Substitutions in a minibinder against a Bacteroidales pyrophosphokinase

The starting design is a helical minibinder of 63 residues that lays its first and third helices against 2-amino-4-hydroxy-6-hydroxymethyldihydropteridine pyrophosphokinase, a folate biosynthesis enzyme, from Bacteroidales.

Target sequence: MATAYLGLGTNVGNKRGNLVTAAALLAERVGDVLALSDMYETEPWGFESDNTFLNAVIVMTTELSPMELLDATRLIEIEMGRIEKSDGVYHDRIIDIDLLMVDEQILHTERLTLPHSLMHKRSFVMEPLAEVAPLVKHPVFGKTMRELLSEL

Starting design: MRISEFQRRLLQETTEERMEALLMQYAREHKMGKEEGMLVHIYAMIVFRRNMKKLRRALGLKQ

The two are predicted to dock like this:
Amino acid sequence: MATAYLGLGTNVGNKRGNLVTAAALLAERVGDVLALSDMYETEPWGFESDNTFLNAVIVMTTELSPMELLDATRLIEIEMGRIEKSDGVYHDRIIDIDLLMVDEQILHTERLTLPHSLMHKRSFVMEPLAEVAPLVKHPVFGKTMRELLSEL
Amino acid sequence: MRISEFQRRLLQETTEERMEALLMQYAREHKMGKEEGMLVHIYAMIVFRRNMKKLRRALGLKQ
Repeated sequence: MATAYLGLGTNVGNKRGNLVTAAALLAERVGDVLALSDMYETEPWGFESDNTFLNAVIVMTTELSPMELLDATRLIEIEMGRIEKSDGVYHDRIIDIDLLMVDEQILHTERLTLPHSLMHKRSFVMEPLAEVAPLVKHPVFGKTMRELLSEL
Repeated sequence: MRISEFQRRLLQETTEERMEALLMQYAREHKMGKEEGMLVHIYAMIVFRRNMKKLRRALGLKQ
């Protein structure tokens, strides 16, 4: 049994619906939901753009290994879909699910890096994460989520 | 009420009736449309049922 910290992000369609749908699938397949953060939107940058992201963090218990968790989250992303452009190149996923931390595990494999290598540099990760897990420490830096957020 | 507080309260409810009352309060406060309300309801039921199963196991109760 481990505690997993997952980032959720969407920038297309019914963004709130996408986040809730992903949370429901995670709750069905991954484990118990300990916390779900508020939803954080980046403000539009530019007058005609509505490509804002909506982000949240979900905290779960799980019996899955980190690699099994990665596989489960990838399957959820696939099931929720991707938008393929007419030229055969796809970009806009309905949902992005990122593994941020799994307990204090430090992993560096070809498929998975834990803690997420960029989590501490991203306000759209650190704001929701510090909301729901302010005192949890980053296993590499030894700082709490609140401290890491304050350094942004 | 923010979704994070809804989640915390959801984990504390031990009857389906109280869980649904919490859901209705949340949906009313946010003036949810039919689709979003249905998705939140599905989420809440999954979380509630898993939590109740866990609590029953911890207390030694049978289905």

Near the binder's N terminus, R2, I3 and S4 meet target residues L36 to D38 and E131, while Q7 and L11 follow the target strand from V33 to L36. Helix 3 crosses a target helix rich in small side chains, with a salt bridge at either end: binder E36 to target R16, and binder R50 to target D32. All structures described here are predictions, and every change in binding is computed from them rather than measured.

1. The first candidate changes Y to L at position 43, in helix 3, where the tyrosine rests against target A23, A24 and L36. It scores far below the starting design, which is retained. No reliable binding pose emerges, possibly because leucine is too short to cover the shallow surface formed by the alanines.

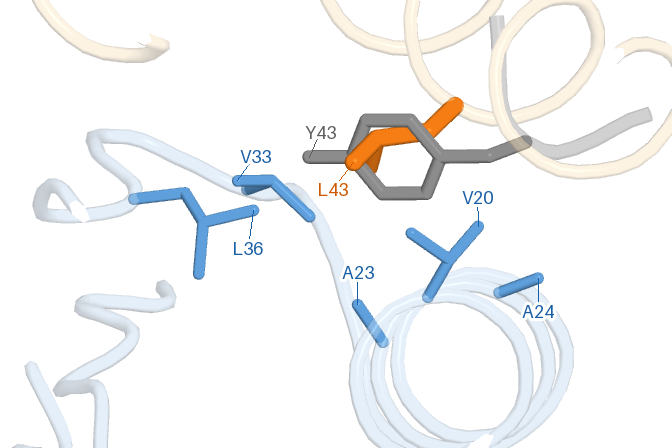
Y to L at position 43, with the old side chain in gray, the new one in orange and target V20, A23, A24, V33 and L36 in blue. Here and below, any dashes link polar atoms that lie close in one sampled model; the description keeps to bonds found in a majority of the models.

2. Binder S4, in helix 1, touches target S37 and hydrogen-bonds to E131. The mutation S to E at position 4 is predicted to be strongly deleterious and is dropped. The binder can no longer be placed with confidence. A likely cause is that a small hydrogen-bond donor gives way to a longer, negative side chain near the acidic E131 and D38 of the target.

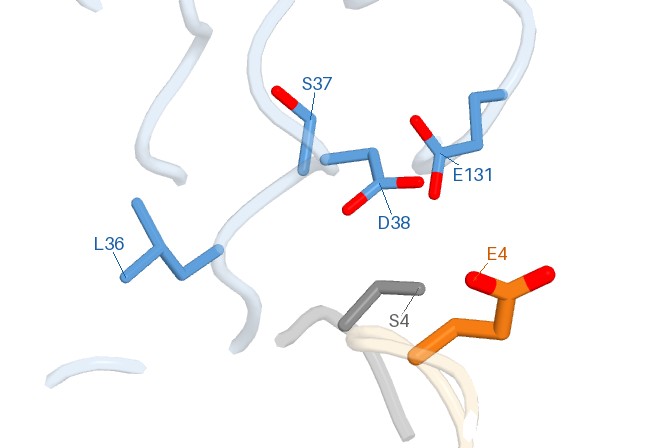
S to E at position 4, overlaid on the earlier pose, with target L36, S37, D38 and E131.

3. The mutation L to V at position 23 alters a helix 2 residue with no persistent target contact. This candidate comes out ahead in the prediction and becomes the best design so far. The valine makes no lasting contact either, but binder I3 and S4 gain backbone hydrogen bonds to target D38. The smaller side chain may adjust how the binder's helices pack, seating the N terminus more closely.

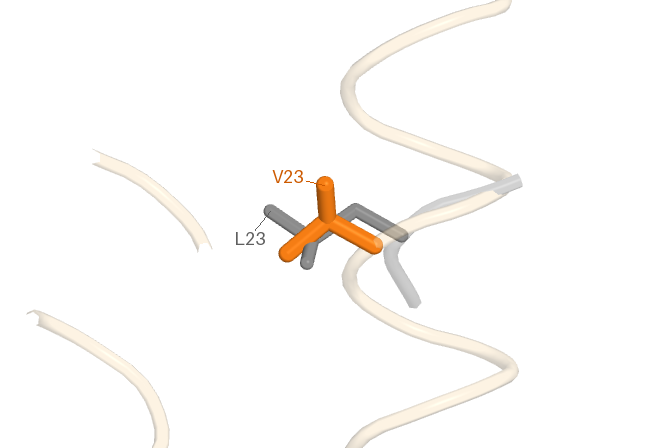
L to V at position 23, with no target residue near enough to draw.

4. In the N-terminal loop, binder R2 lies against target D38 and forms a salt bridge with it. With R to S at position 2, predicted affinity is much lower, so the arginine stays. The model finds no dependable arrangement for the complex, plausibly because serine has neither the charge nor the reach to pair with the aspartate in the same way.

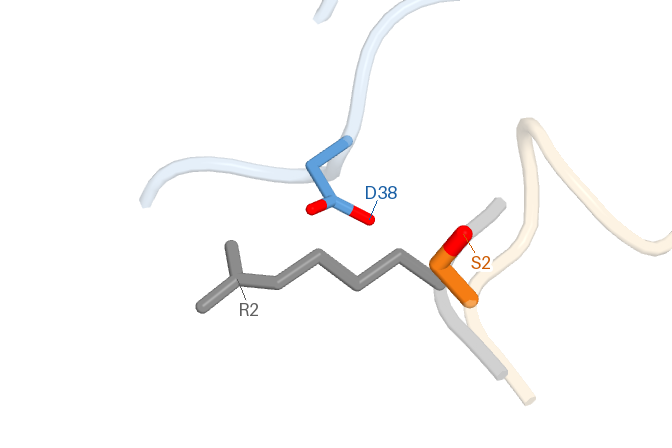
R to S at position 2, beside target D38.

5. Next comes Q to Y at position 7, where the helix 1 glutamine contacts A35 and L36 on the target strand. The predicted effect is strongly negative, and the mutation is set aside. The binding mode becomes uncertain, which suggests that a rigid aromatic ring fits poorly where a slender, flexible side chain lies along the strand.

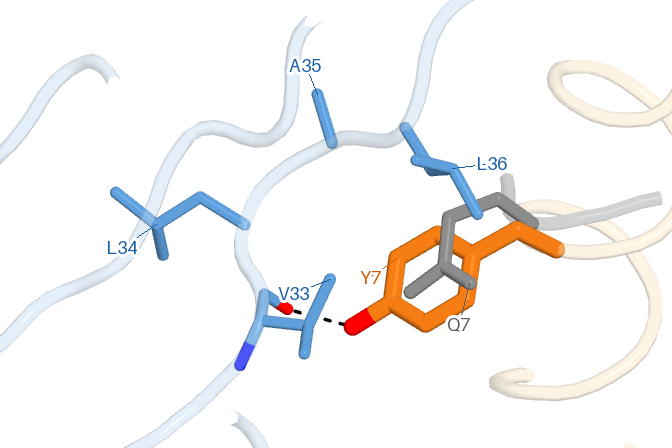
Q to Y at position 7, with target V33, L34, A35 and L36.

6. Binder I3, in helix 1, sits against target L36 and D38 and has a backbone hydrogen bond to the latter. Changing I to K at position 3 leaves the candidate far behind in the prediction, and isoleucine is kept. No convincing pose is found. Although lysine could in principle pair with D38, losing a branched hydrophobic group beside L36 probably costs more.

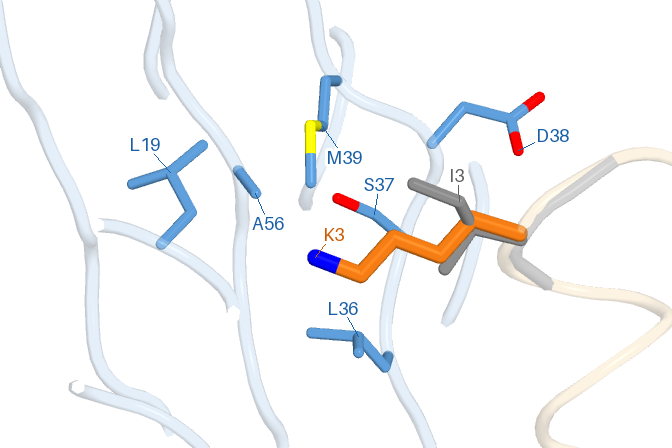
I to K at position 3, overlaid on the earlier pose, with target L19, L36, S37, D38, M39 and A56.

7. The mutation Y to W at position 43 enlarges the ring that covers target A23 and A24 in the best design so far. It is predicted to be highly deleterious and is not adopted. As with leucine, the binder's placement is unresolved. Hydrophobic or aromatic character alone thus seems insufficient, and the site may depend on the shape of tyrosine or on its hydroxyl.

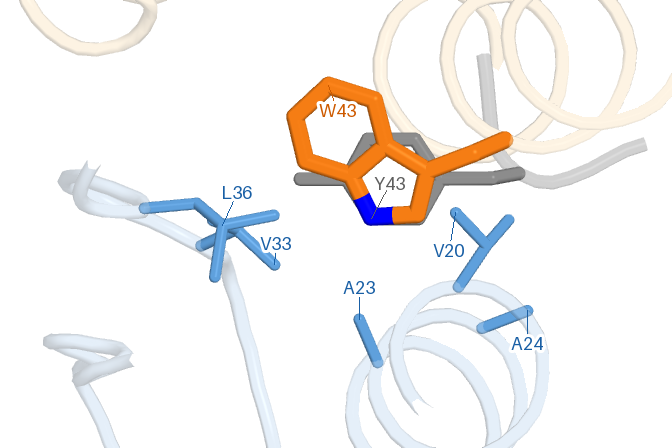
Y to W at position 43, with target V20, A23, A24, V33 and L36.

8. Further along helix 1, binder L11 only grazes target V33 and L34. The candidate with L to A at position 11 scores far below the best design so far and is discarded. It has no well-defined pose, a result that such light contacts do not explain. The leucine may support the binder's own fold.

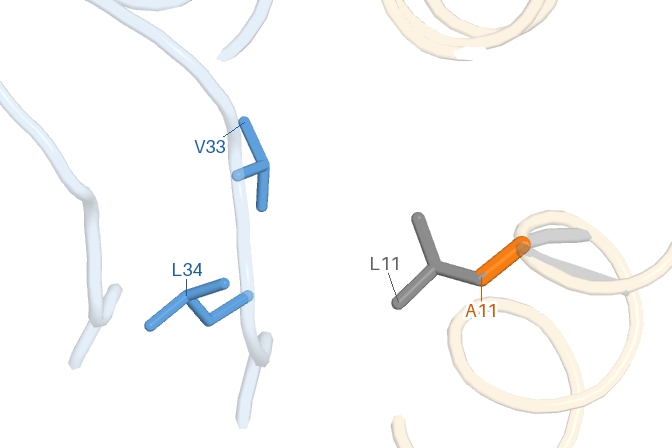
L to A at position 11, overlaid on the earlier pose, with target V33 and L34.

9. In helix 3, V to L at position 40 lengthens a side chain that contacts target V20. Predicted affinity is higher, and the mutation is carried forward alongside binder V23. The leucine only brushes V20, while binder E36 gains a contact with target N14. Tighter packing at position 40 is therefore an unlikely explanation; leucine's greater preference for helices may instead steady this part of the binder.

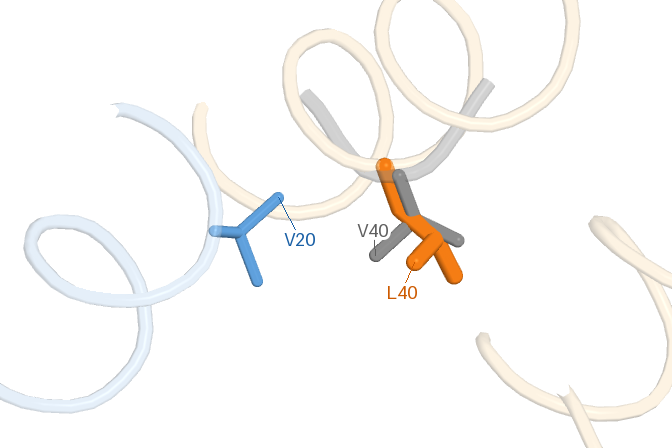
V to L at position 40, beside target V20.

10. Binder G33 lies in the loop before helix 3 and has no regular partner on the target. For G to T at position 33 the predicted effect is positive, and this candidate becomes the best design so far. Threonine acquires no partner either, so the contacts offer no explanation. Replacing a flexible glycine could restrict the loop to shapes that suit the complex.

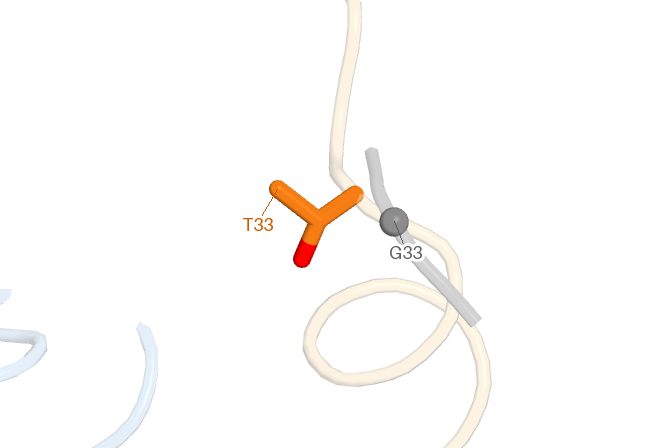
G to T at position 33, with no target residue close enough to appear.

11. The mutation R to H at position 2 replaces the arginine that touches target D38 and pairs with its charge. The candidate comes out far behind in the prediction and is not kept. Histidine still touches D38, but the salt bridge is gone. Since histidine is mostly uncharged at neutral pH, this result and the serine one both point to a need for positive charge with sufficient reach.

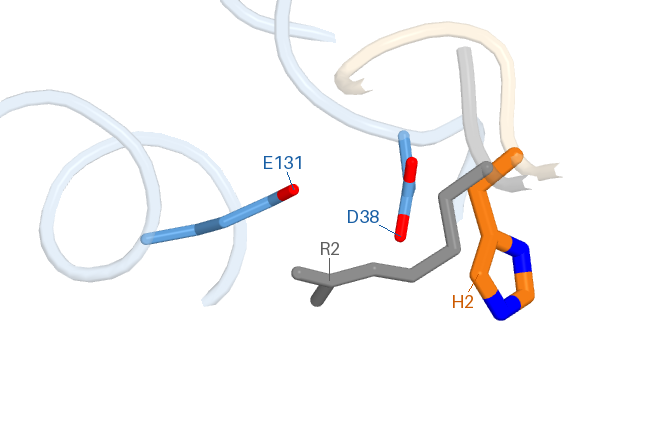
R to H at position 2, with target D38 and E131.

12. Near the binder's C terminus, K to D at position 62 reverses the charge of a loop residue with no sustained target contact. The mutation is predicted to be neutral, and the lysine remains. Binder Q7 gains a hydrogen bond to the backbone of target V33, with no evident benefit. The aspartate itself stays off the interface, which probably explains the tolerance.

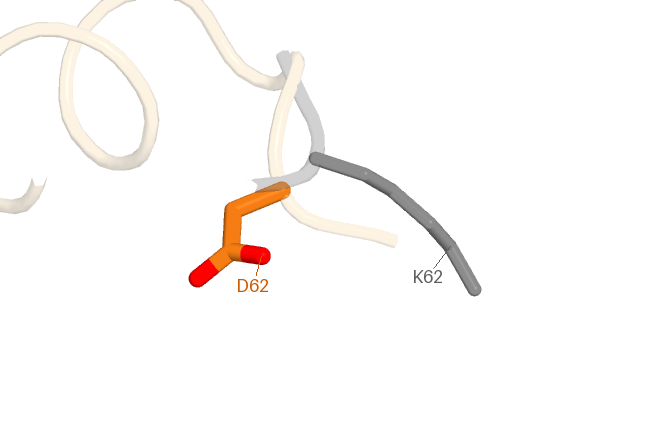
K to D at position 62, with no target residue within drawing range.

13. Binder R50, in helix 3, hydrogen-bonds to the backbone of target A27 and G31, leans on G31 and forms a salt bridge with D32. With R to N at position 50, predicted affinity is about the same, and the best design so far is unchanged. Asparagine keeps only the bond to A27, and binder S4 loses its contact with target S37. The salt bridge from this position appears dispensable, at least while a side chain still bonds to the target backbone.

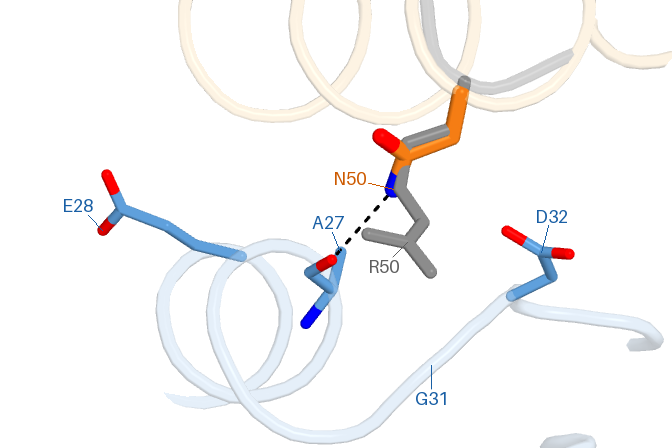
R to N at position 50, with target A27, E28, G31 and D32.

14. Early in helix 3, binder E36 contacts target N14 and R16 and makes a salt bridge with the arginine. The predicted effect of E to G at position 36 is sharply negative, so glutamate is retained. The model cannot settle on a pose. Glycine removes the charge pair and may also loosen the helix, and this candidate does not separate the two effects.

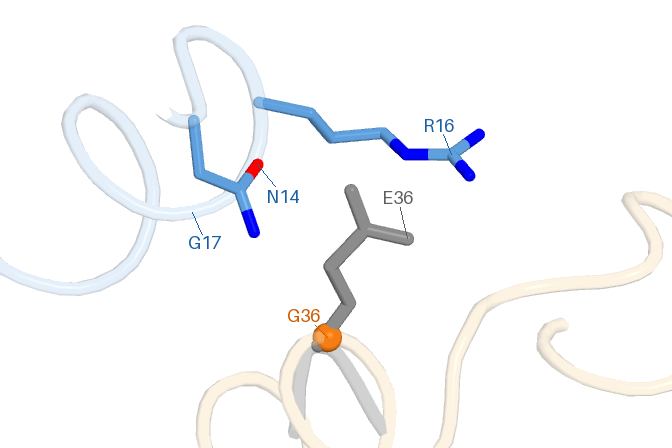
E to G at position 36, overlaid on the earlier pose, with target N14, R16 and G17.

15. The mutation I to M at position 46 alters a helix 3 residue nestled against target A24, A27 and E28. It scores far below the best design so far and goes no further. No trustworthy complex is predicted. Methionine is also hydrophobic, but its longer, more flexible chain may fit this shallow patch less well than branched isoleucine.

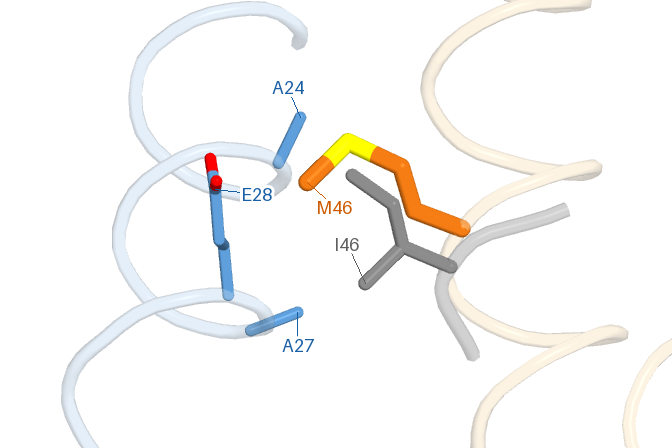
I to M at position 46, with target A24, A27 and E28.

16. Changing R to Y at position 50 puts a ring in place of the arginine that engages target A27, G31 and D32. Predicted affinity is far lower, and the mutation is left out. The pose shifts, tyrosine finds no stable contact, and binder S4 loses both its contact with target S37 and its backbone hydrogen bond to D38. Because uncharged asparagine is tolerated, ring bulk or the lost bond to A27 is a likelier cause than the lost charge.

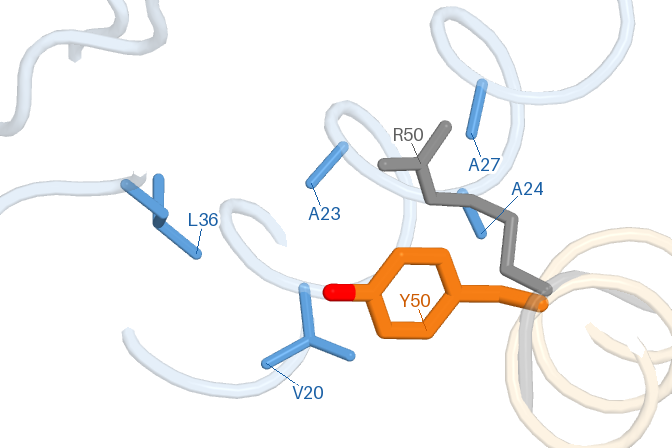
R to Y at position 50, with the earlier binder overlaid on the candidate's pose and target V20, A23, A24, A27 and L36 drawn.

17. In helix 2, binder H30 hydrogen-bonds through its backbone to target R16. The candidate with H to V at position 30 comes out roughly level in the prediction and is not carried forward. Valine preserves the bond, and binder K31 adds another from its backbone to R16. The side chain probably matters little because the main chain makes the interaction.

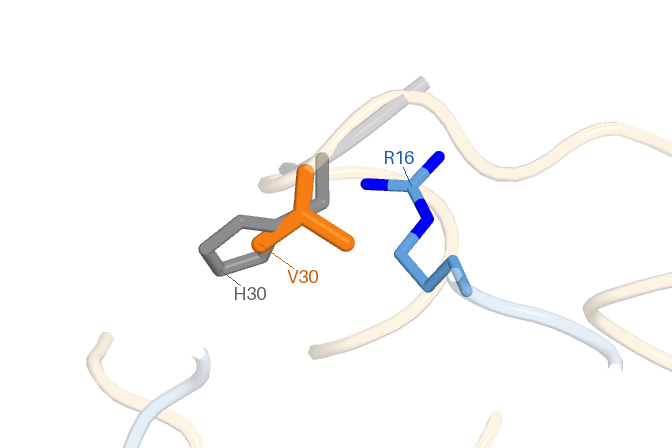
H to V at position 30, beside target R16.

The best design overall combines L to V at position 23, G to T at position 33 and V to L at position 40. It scores far above the starting design, and its interface is predicted with confidence.

Final design: MRISEFQRRLLQETTEERMEALVMQYAREHKMTKEEGMLLHIYAMIVFRRNMKKLRRALGLKQ

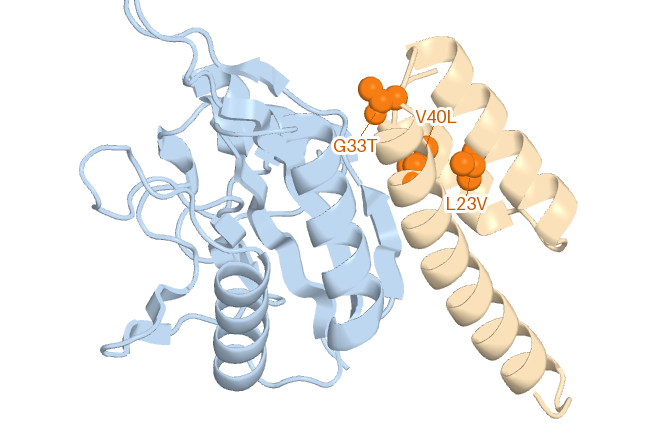
The final complex, with the target in pale blue, the binder in pale orange and the side chains that differ from the start (V23, T33 and L40) as orange spheres.

Against this target, the predictions favor a closely fitted hydrophobic center flanked by complementary charges. In the center, they prefer tyrosine at binder position 43 over target A23, A24 and L36, isoleucine at 46 over A24, A27 and E28, and isoleucine at 3 beside L36. The acidic flank at target D38 and E131 is best matched by arginine at binder position 2 and a small hydrogen-bonding serine at 4, while target R16 is matched by glutamate at 36. Along the target strand, a slender glutamine at binder position 7 and a leucine at 11 are favored. Position 50 accepts either arginine or asparagine, both of which bond to the backbone of target A27.

The predictions disfavor removing the charges at binder positions 2 and 36, introducing lysine at 3 or glutamate at 4, placing tyrosine at 7 or 50, and trimming 11 to alanine. Even the hydrophobic replacements tried at 43 and 46 are costly. The modelled gains come from binder V23, T33 and L40, which touch the target lightly or not at all. The predictions therefore favor preserving the main contact residues and adjusting the surrounding positions that may help hold them in place.